Side-chain swaps in a minibinder against a DUF4911 protein

A phenylalanine sits on one helix of our target, offering its broad aromatic ring to a binder. Nearby are tyrosines and a second helix bearing alanines, leucines and a glutamate. The target is a bacterial DUF4911 domain-containing protein, possibly just one domain of it, and its partner is a helical minibinder of 82 residues. Nothing here is measured by experiment: structures and binding effects alike are computational predictions.

Here is the target: MDSPLSKRYYRLSRASIGYLRFILESYDGLLFARTLDSVGALVEIAYPPSRAVDAEALLTALSAEIPLLEVPPPPAEDYRPL

And here is the starting design: GDKELKKFFSKAIKELRKDIKKVRSSKDALEVLKDLRKYVTMFLENRDKLSDKVYNYLKKRFKKVLPKLHKLLDKYLAIENQ

This is the structural model for those sequences.
């Protein structure tokens, strides 16, 4: 991938993390998720800018079916270094 | 066991497919998505009771249903917000 990924950040219930990951896996490489804070259920969702239309349509659908609270990107010191 | 769970989830997937054909609004799509979430959660919770063969078979079938529903939800949300 030649461009940096677009990244968005959400809080959700811990019970929904497994379902969210199952959904994202259903879309063959469209969205990538990593958990930044498992206690507070803070998730980073990344997608290529070239797929933004499809990726953001999915995020809209997910927001309609499960509670997703979009939050600003956290400061680097607030999550695990990778 | 394995055979009984395969039968149960296969029936659930067939019912979801029938319900998808009846979707005529975003509210209909959300109701079917609620049932899908319930079945996927049960499926993931019962992983240890399934052979790898049955698990992969059912996972593939669930993965085919999910994008159809999200596409329908987005379609009807767009129509209803015009």
């Amino acid at each position: 991938m030649d461009s940096p990924l677009s990244k968005r950040y959400y809080r959700l219930s811990r019970a929904s993390i497994g379902y969210l990951r199952f959904i994202l896996e259903s879309y063959d490489g469209l969205l990538f998720a990593r958990t930044l804070d498992s206690v507070g259920a803070l998730v980073e969702i990344a997608y290529p800018p070239s797929r933004a239309v499809d990726a953001e349509a999915l995020l809209t659908a997910l927001s309609a079916e499960i509670p997703l609270l979009e939050v600003p990107p956290p400061p680097a010191e607030d999550y695990r270094p990778l | 066991g394995d055979k009984e769970l395969k039968k149960f989830f296969s029936k659930a997937i067939k019912e979801l497919r029938k319900d998808i054909k009846k979707v005529r609004s975003s509210k209909d799509a959300l109701e079917v998505l609620k049932d899908l979430r319930k079945y996927v959660t049960m499926f993931l919770e019962n992983r240890d009771k399934l052979s790898d063969k049955v698990y992969n078979y059912l996972k593939k079938r669930f993965k085919k249903v999910l994008p159809k529903l999200h596409k329908l939800l987005d379609k009807y949300l767009a129509i209803e917000n015009q």

That ring is Phe22, and the binder surrounds it with Val40 and Leu44 from helix 2 and Lys59, Phe62 and Lys63 from helix 3. Helix 2 also runs past the target's Tyr19 and Glu65, while helix 3 continues over its Ile23 and Tyr27 toward Ala61. Each trial is made from, and compared with, the best design so far, which we call the parent.

We begin with D74I, on helix 3, and it ranks far higher than the start. The aspartate only grazes the target's Ala57 and Ala61, whereas isoleucine settles against both. Alanine's methyl group offers a carboxylate nothing in return for lost water, so a nonpolar partner probably suits this patch better. The gain comes even though the binder's Arg37 loses its salt bridge to the target's Glu65. This variant becomes the parent.

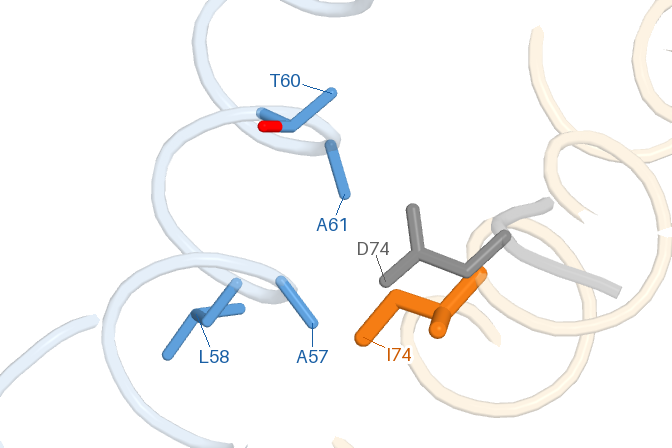
D74I beside the target's Ala57, Leu58, Thr60 and Ala61, with the old side chain gray, the new one orange and target residues blue. In every panel, a dashed line is a polar contact in that particular model; some don't hold up in repeat predictions, and the text doesn't count them.

The next trial pairs R37S with K63W, and the ranking hardly moves. On helix 2, serine still touches the target's Tyr19 but gives up arginine's contact with Ile66 and its hydrogen bond to the Glu65 backbone. On helix 3, tryptophan trades lysine's salt bridge with the target's Glu25 for a hydrogen bond to the Phe22 backbone. These effects may be small, or they may cancel. We keep the parent.

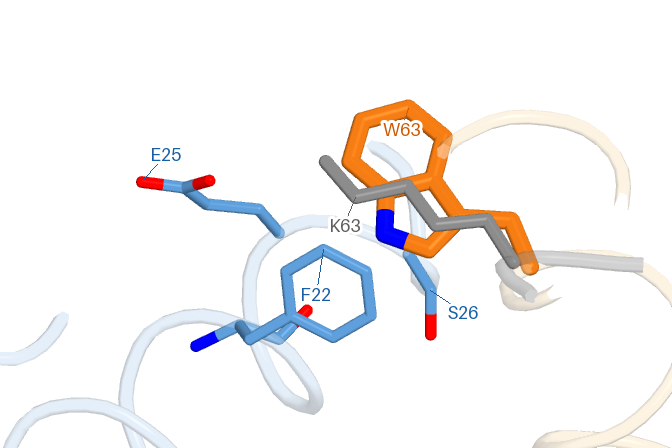
K63W with the target's Phe22, Glu25 and Ser26.

L73D, on helix 3, is a far poorer predicted binder. Leucine rests against the target's Ala61, aspartate scarcely reaches it, and the binder's neighbouring Ile74 lets go of that alanine too. As at position 74, the likely lesson is that this patch prefers hydrocarbon cover to a charge.

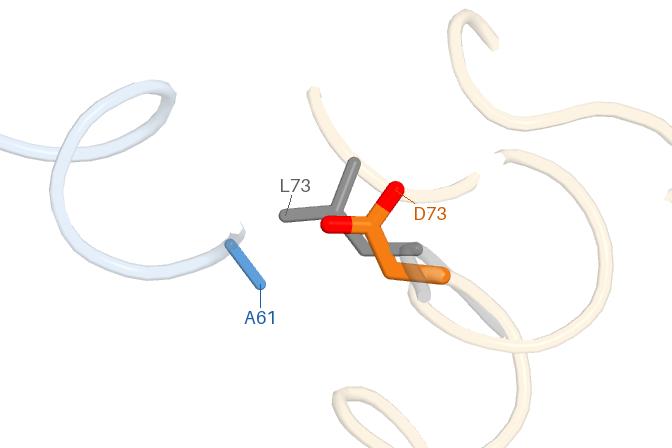
L73D next to the target's Ala61.

With R37I and L66T together, the design ranks far lower. In the parent, Arg37 touches the target's Tyr19 and Ile66, and Leu66, on helix 3, meets the target's Ile23. The variant cannot be placed reliably on the target, so we have no new contacts to read. A smaller, more polar threonine may serve Ile23 poorly, but we cannot divide the blame.

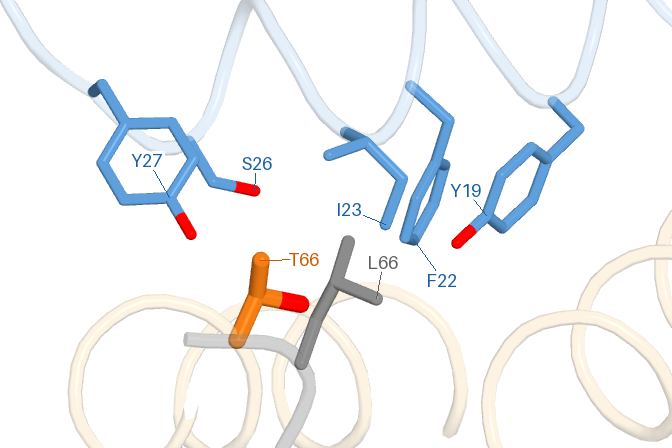
L66T among the target's Tyr19, Phe22, Ile23, Ser26 and Tyr27.

Now take L33F with V40N, both on helix 2, which gives a much poorer predicted binder. The parent's Leu33 lies along the target's Glu65, and its Val40 touches Tyr19 and Phe22. Again the model settles on no trustworthy arrangement. Phenylalanine could be too bulky, or asparagine too polar for those aromatic rings.

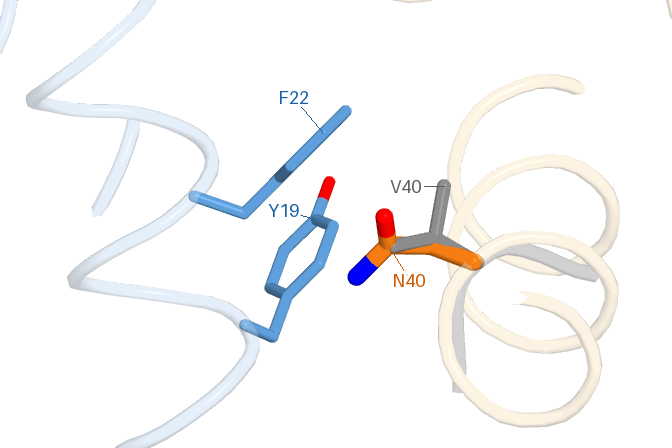
V40N with the target's Tyr19 and Phe22.

E31K ranks level with the parent. Neither glutamate nor lysine makes a lasting contact with the target from this spot on helix 2, which is presumably why even a charge reversal passes unnoticed. The swap is not kept.

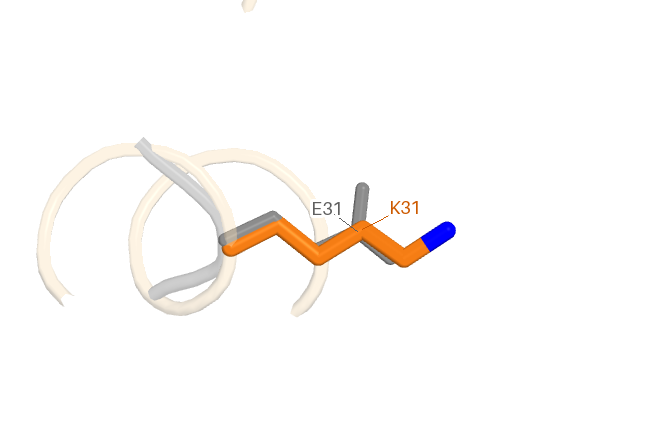
E31K, with no target residue near enough to be drawn.

Combining R37E and P67V gives a far better predicted binder. The binder's Glu37 stays on the target's Tyr19 but drops arginine's contacts with Glu65 and Ile66. Val67 touches the target's Tyr27, just as proline does. Farther along helix 3, Ile74 now reaches the target's Leu58, and Leu77 reaches its Ala61. Proline lacks the backbone hydrogen that a helix uses for bonding, so removing it may let this stretch lie closer, although the trial cannot separate that from the charge reversal. Both swaps enter the parent.

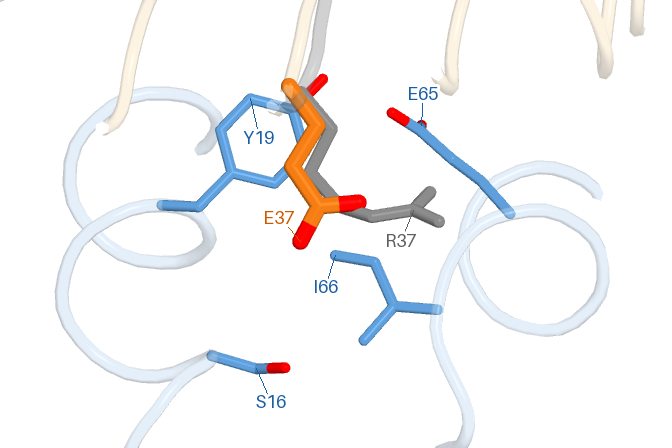
R37E amid the target's Ser16, Tyr19, Glu65 and Ile66.

H70V, on helix 3, ranks far lower than this new parent. Histidine lies against the target's Ile23, Tyr27 and Leu58 while hydrogen bonding to Tyr27 and Glu65. Valine keeps only a nonpolar contact with Tyr27, and the contacts just gained by the binder's Ile74 and Leu77 disappear. This site seems to need both the reach of the ring and its polar nitrogens.

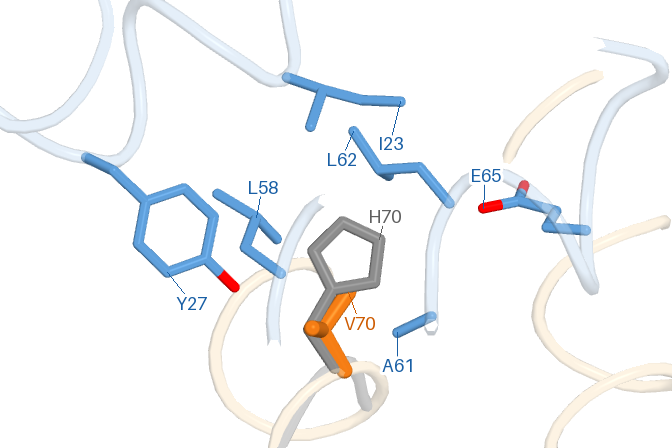
H70V surrounded by the target's Ile23, Tyr27, Leu58, Ala61, Leu62 and Glu65.

A trial of F43R with L77G yields a much poorer predicted binder. In the parent, Phe43 on helix 2 just brushes the target's Phe22, and Leu77 covers its Ala61. No dependable complex emerges for the variant. Arginine brings a charge near the ring, while glycine removes a side chain and tends to loosen a helix, so either could be responsible.

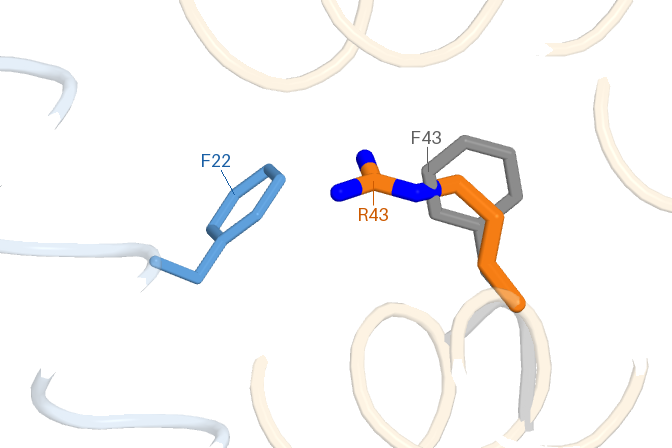
F43R near the target's Phe22, with the variant laid onto the parent's pose.

F43W plus F62L leaves the ranking about where it is. Tryptophan makes fuller contact with the target's Phe22 than the old residue does, and leucine, on helix 3, keeps touching the same ring. Meanwhile the binder's Leu44 and Lys59 slip off it. The cover over Phe22 appears to be rearranged without being improved, and the parent stands.

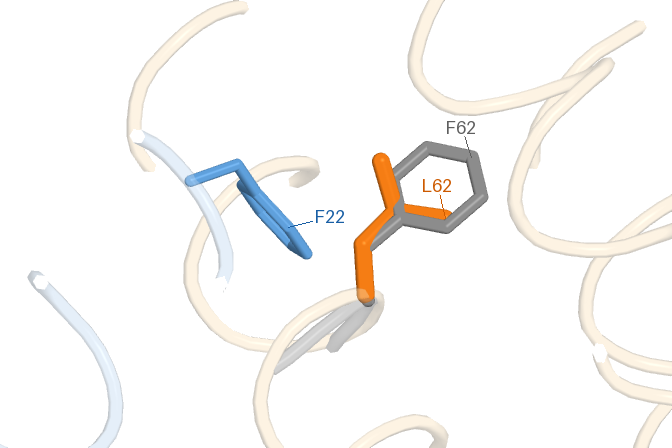
F62L beside the target's Phe22.

E37A with L66V is neither a better nor a poorer predicted binder. Alanine still meets the target's Tyr19. Valine retains leucine's contacts with the target's Phe22 and Ile23 and adds Ser26, but the binder's His70 loses its hold on the target's Tyr27, hydrogen bond included. Gains and losses may balance here, and the parent is unchanged.

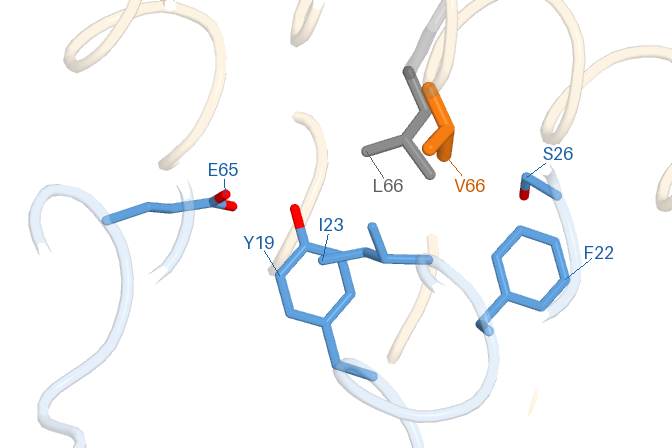
L66V with the target's Tyr19, Phe22, Ile23, Ser26 and Glu65.

Put in L66Y and I74W, and the design ranks far lower. The binder now sits differently on the target. Tyrosine leaves the target's Ile23 and lies against Gly18, Tyr19 and Phe22, hydrogen bonding to the Gly18 backbone. Position 74 abandons the target's Ala57, Leu58 and Ala61 for Ala15. One or both large rings probably fail to fit the original arrangement, so new contacts need not mean progress.

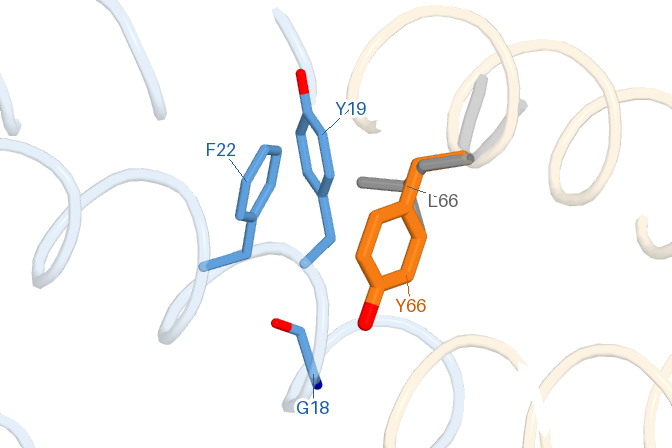
L66Y by the target's Gly18, Tyr19 and Phe22, with the parent laid onto the new pose.

L66V together with K71D ranks higher. Valine again adds the target's Ser26 to its contacts. On helix 3, Lys71 has no steady partner, but aspartate lies against the target's Tyr27 and hydrogen bonds to it through both side chain and backbone, while the binder's His70 gives up its own bond to that tyrosine. Since L66V brings no gain alongside E37A, we may suspect that Asp71 helps, but it is not tested alone. Both swaps are carried forward.

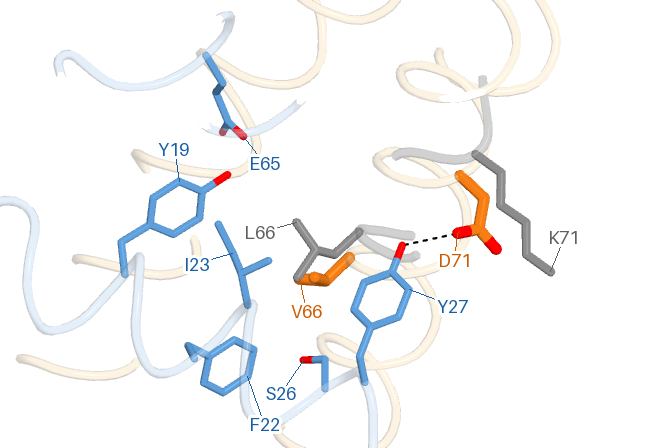
L66V and K71D with target residues including Phe22, Ile23, Ser26 and Tyr27.

The pair L44I and K63Y roughly ties with the updated parent. Isoleucine, on helix 2, touches the target's Gly18 and Phe22 as leucine does. Tyrosine keeps lysine's contacts with the target's Phe22 and Ser26 and adds a hydrogen bond to Glu25. That bond may do little more than replace one to water. Neither swap is adopted.

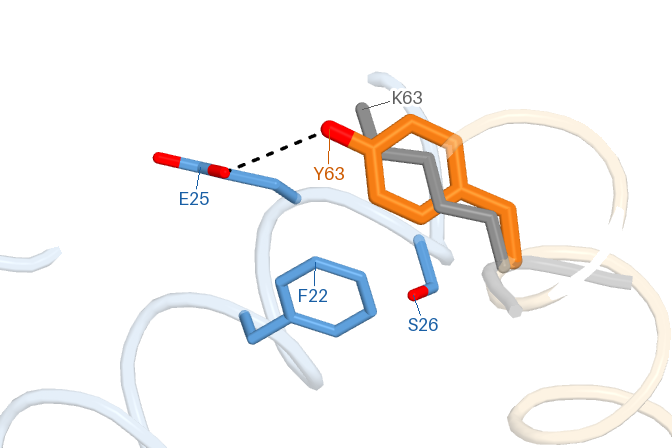
K63Y against the target's Phe22, Glu25 and Ser26.

E37L makes no real difference to the ranking. Leucine preserves the contact with the target's Tyr19 and removes a negative charge from beside its Glu65. You might expect that to help, but the repulsion is apparently mild, perhaps because water screens it. Glu37 stays.

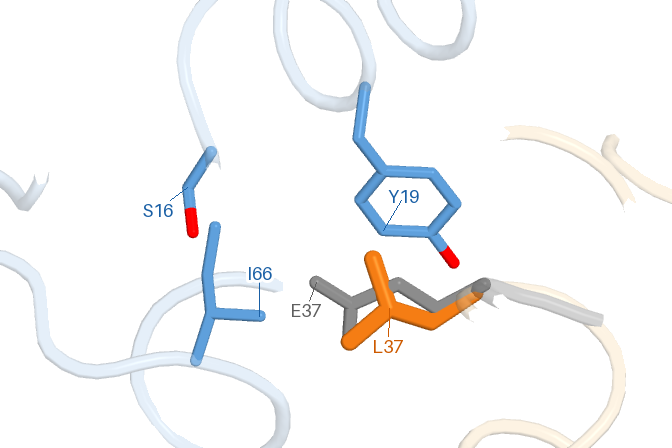
E37L near the target's Ser16, Tyr19 and Ile66.

L30K with E37I is a poorer predicted binder. On helix 2, Leu30 touches the target's Glu65, whereas lysine lies against Ala64 and forms no salt bridge. Isoleucine keeps the contact with the target's Tyr19 and removes the like charge, as leucine does at this position. The cost could lie in losing Leu30 or in isoleucine's branched shape; the contacts do not settle it.

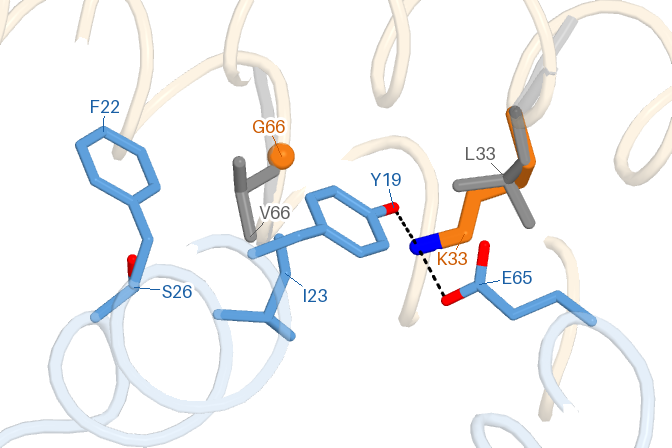
E37I with the target's Ser16, Tyr19, Glu65 and Ile66.

When L33K accompanies V66G, the result ranks far lower. Lysine keeps leucine's contact with the target's Glu65, forms a salt bridge to it and hydrogen bonds to Tyr19. Glycine, however, reduces valine's cover of the target's Phe22, Ile23 and Ser26 to a faint touch on Ile23, and the binder's His70 and Asp71 both lose contacts with the target's Tyr27. A hollow in mid-interface plausibly outweighs the new polar bonds, though lysine may carry its own cost.

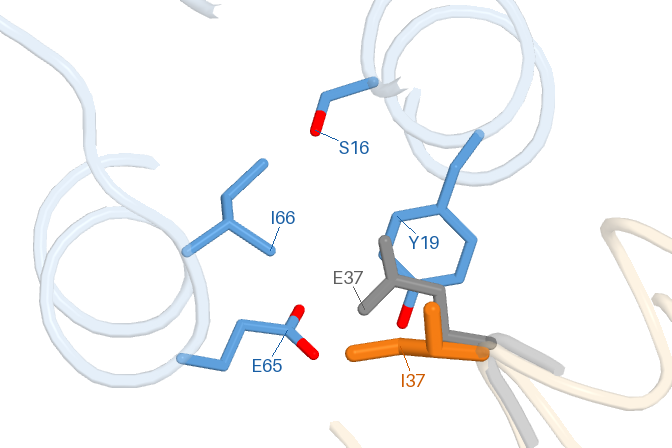
L33K and V66G among the target's Tyr19, Phe22, Ile23, Ser26 and Glu65.

L33E combined with K63G ranks lower. Glutamate gains a hydrogen bond to the target's Tyr19 but puts a negative charge by Glu65, where leucine is neutral. Glycine all but loses lysine's contacts with the target's Phe22 and Ser26. Repulsion, lost cover or a floppier helix 3 could each contribute, and we keep the parent.

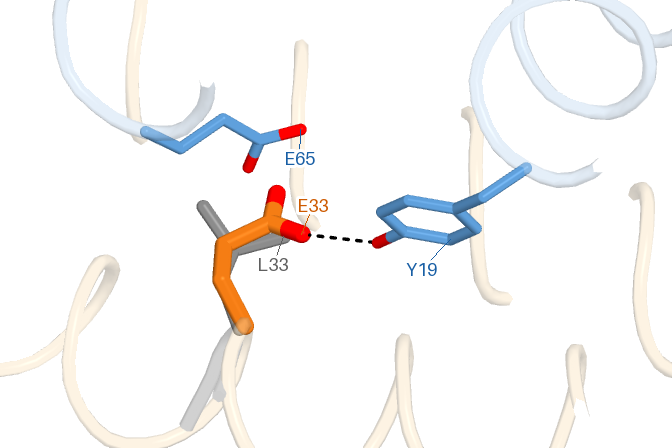
L33E beside the target's Tyr19 and Glu65.

The best design overall therefore carries R37E, L66V, P67V, K71D and D74I. It ranks far higher than the start, and its interface is predicted with confidence.

Its sequence is: GDKELKKFFSKAIKELRKDIKKVRSSKDALEVLKDLEKYVTMFLENRDKLSDKVYNYLKKRFKKVVVKLHDLLIKYLAIENQ

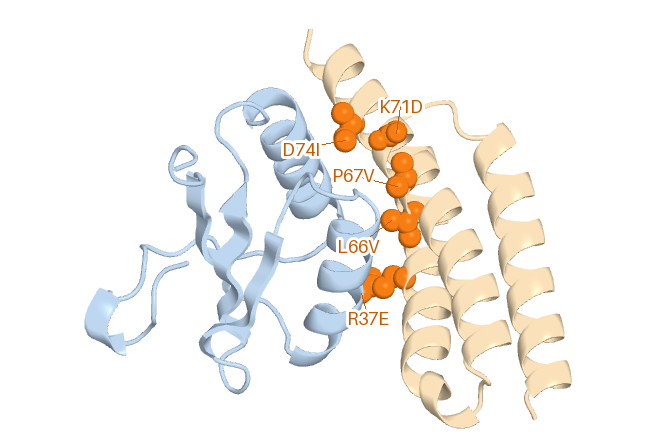
The whole final complex, with the target pale blue, the binder pale orange and side chains that differ from the start as orange spheres.

So what does this target want? The predictions favor nonpolar cover over its Ala57, Leu58 and Ala61, supplied by the binder's Leu73, Ile74 and Leu77, with single swaps supporting the first two. They favor histidine at binder position 70, where it reaches the target's Ile23 and Leu58 and hydrogen bonds to Glu65. On the less direct evidence of paired swaps, they favor leucine or valine at position 66 over the target's Ile23, and Val67 and Asp71 beside the target's Tyr27.

Around the target's Phe22, the favored design keeps a largely hydrophobic collar that includes Val40, Phe43, Leu44 and Phe62, with some freedom of shape at the last three. It also keeps Leu30 and Leu33 against the target's Glu65. Binder position 31 tolerates a charge reversal, and 37 does about equally well with glutamate or leucine.

The predictions argue against aspartate on the alanine patch and a short nonpolar residue in place of His70. More tentatively, they argue against proline or glycine along the contact face of helix 3, polar residues at 40 or 66, and large rings at 66 and 74 together. Above all, they favor keeping the close nonpolar fit intact, since an added hydrogen bond or salt bridge does not rescue the variants that lose it.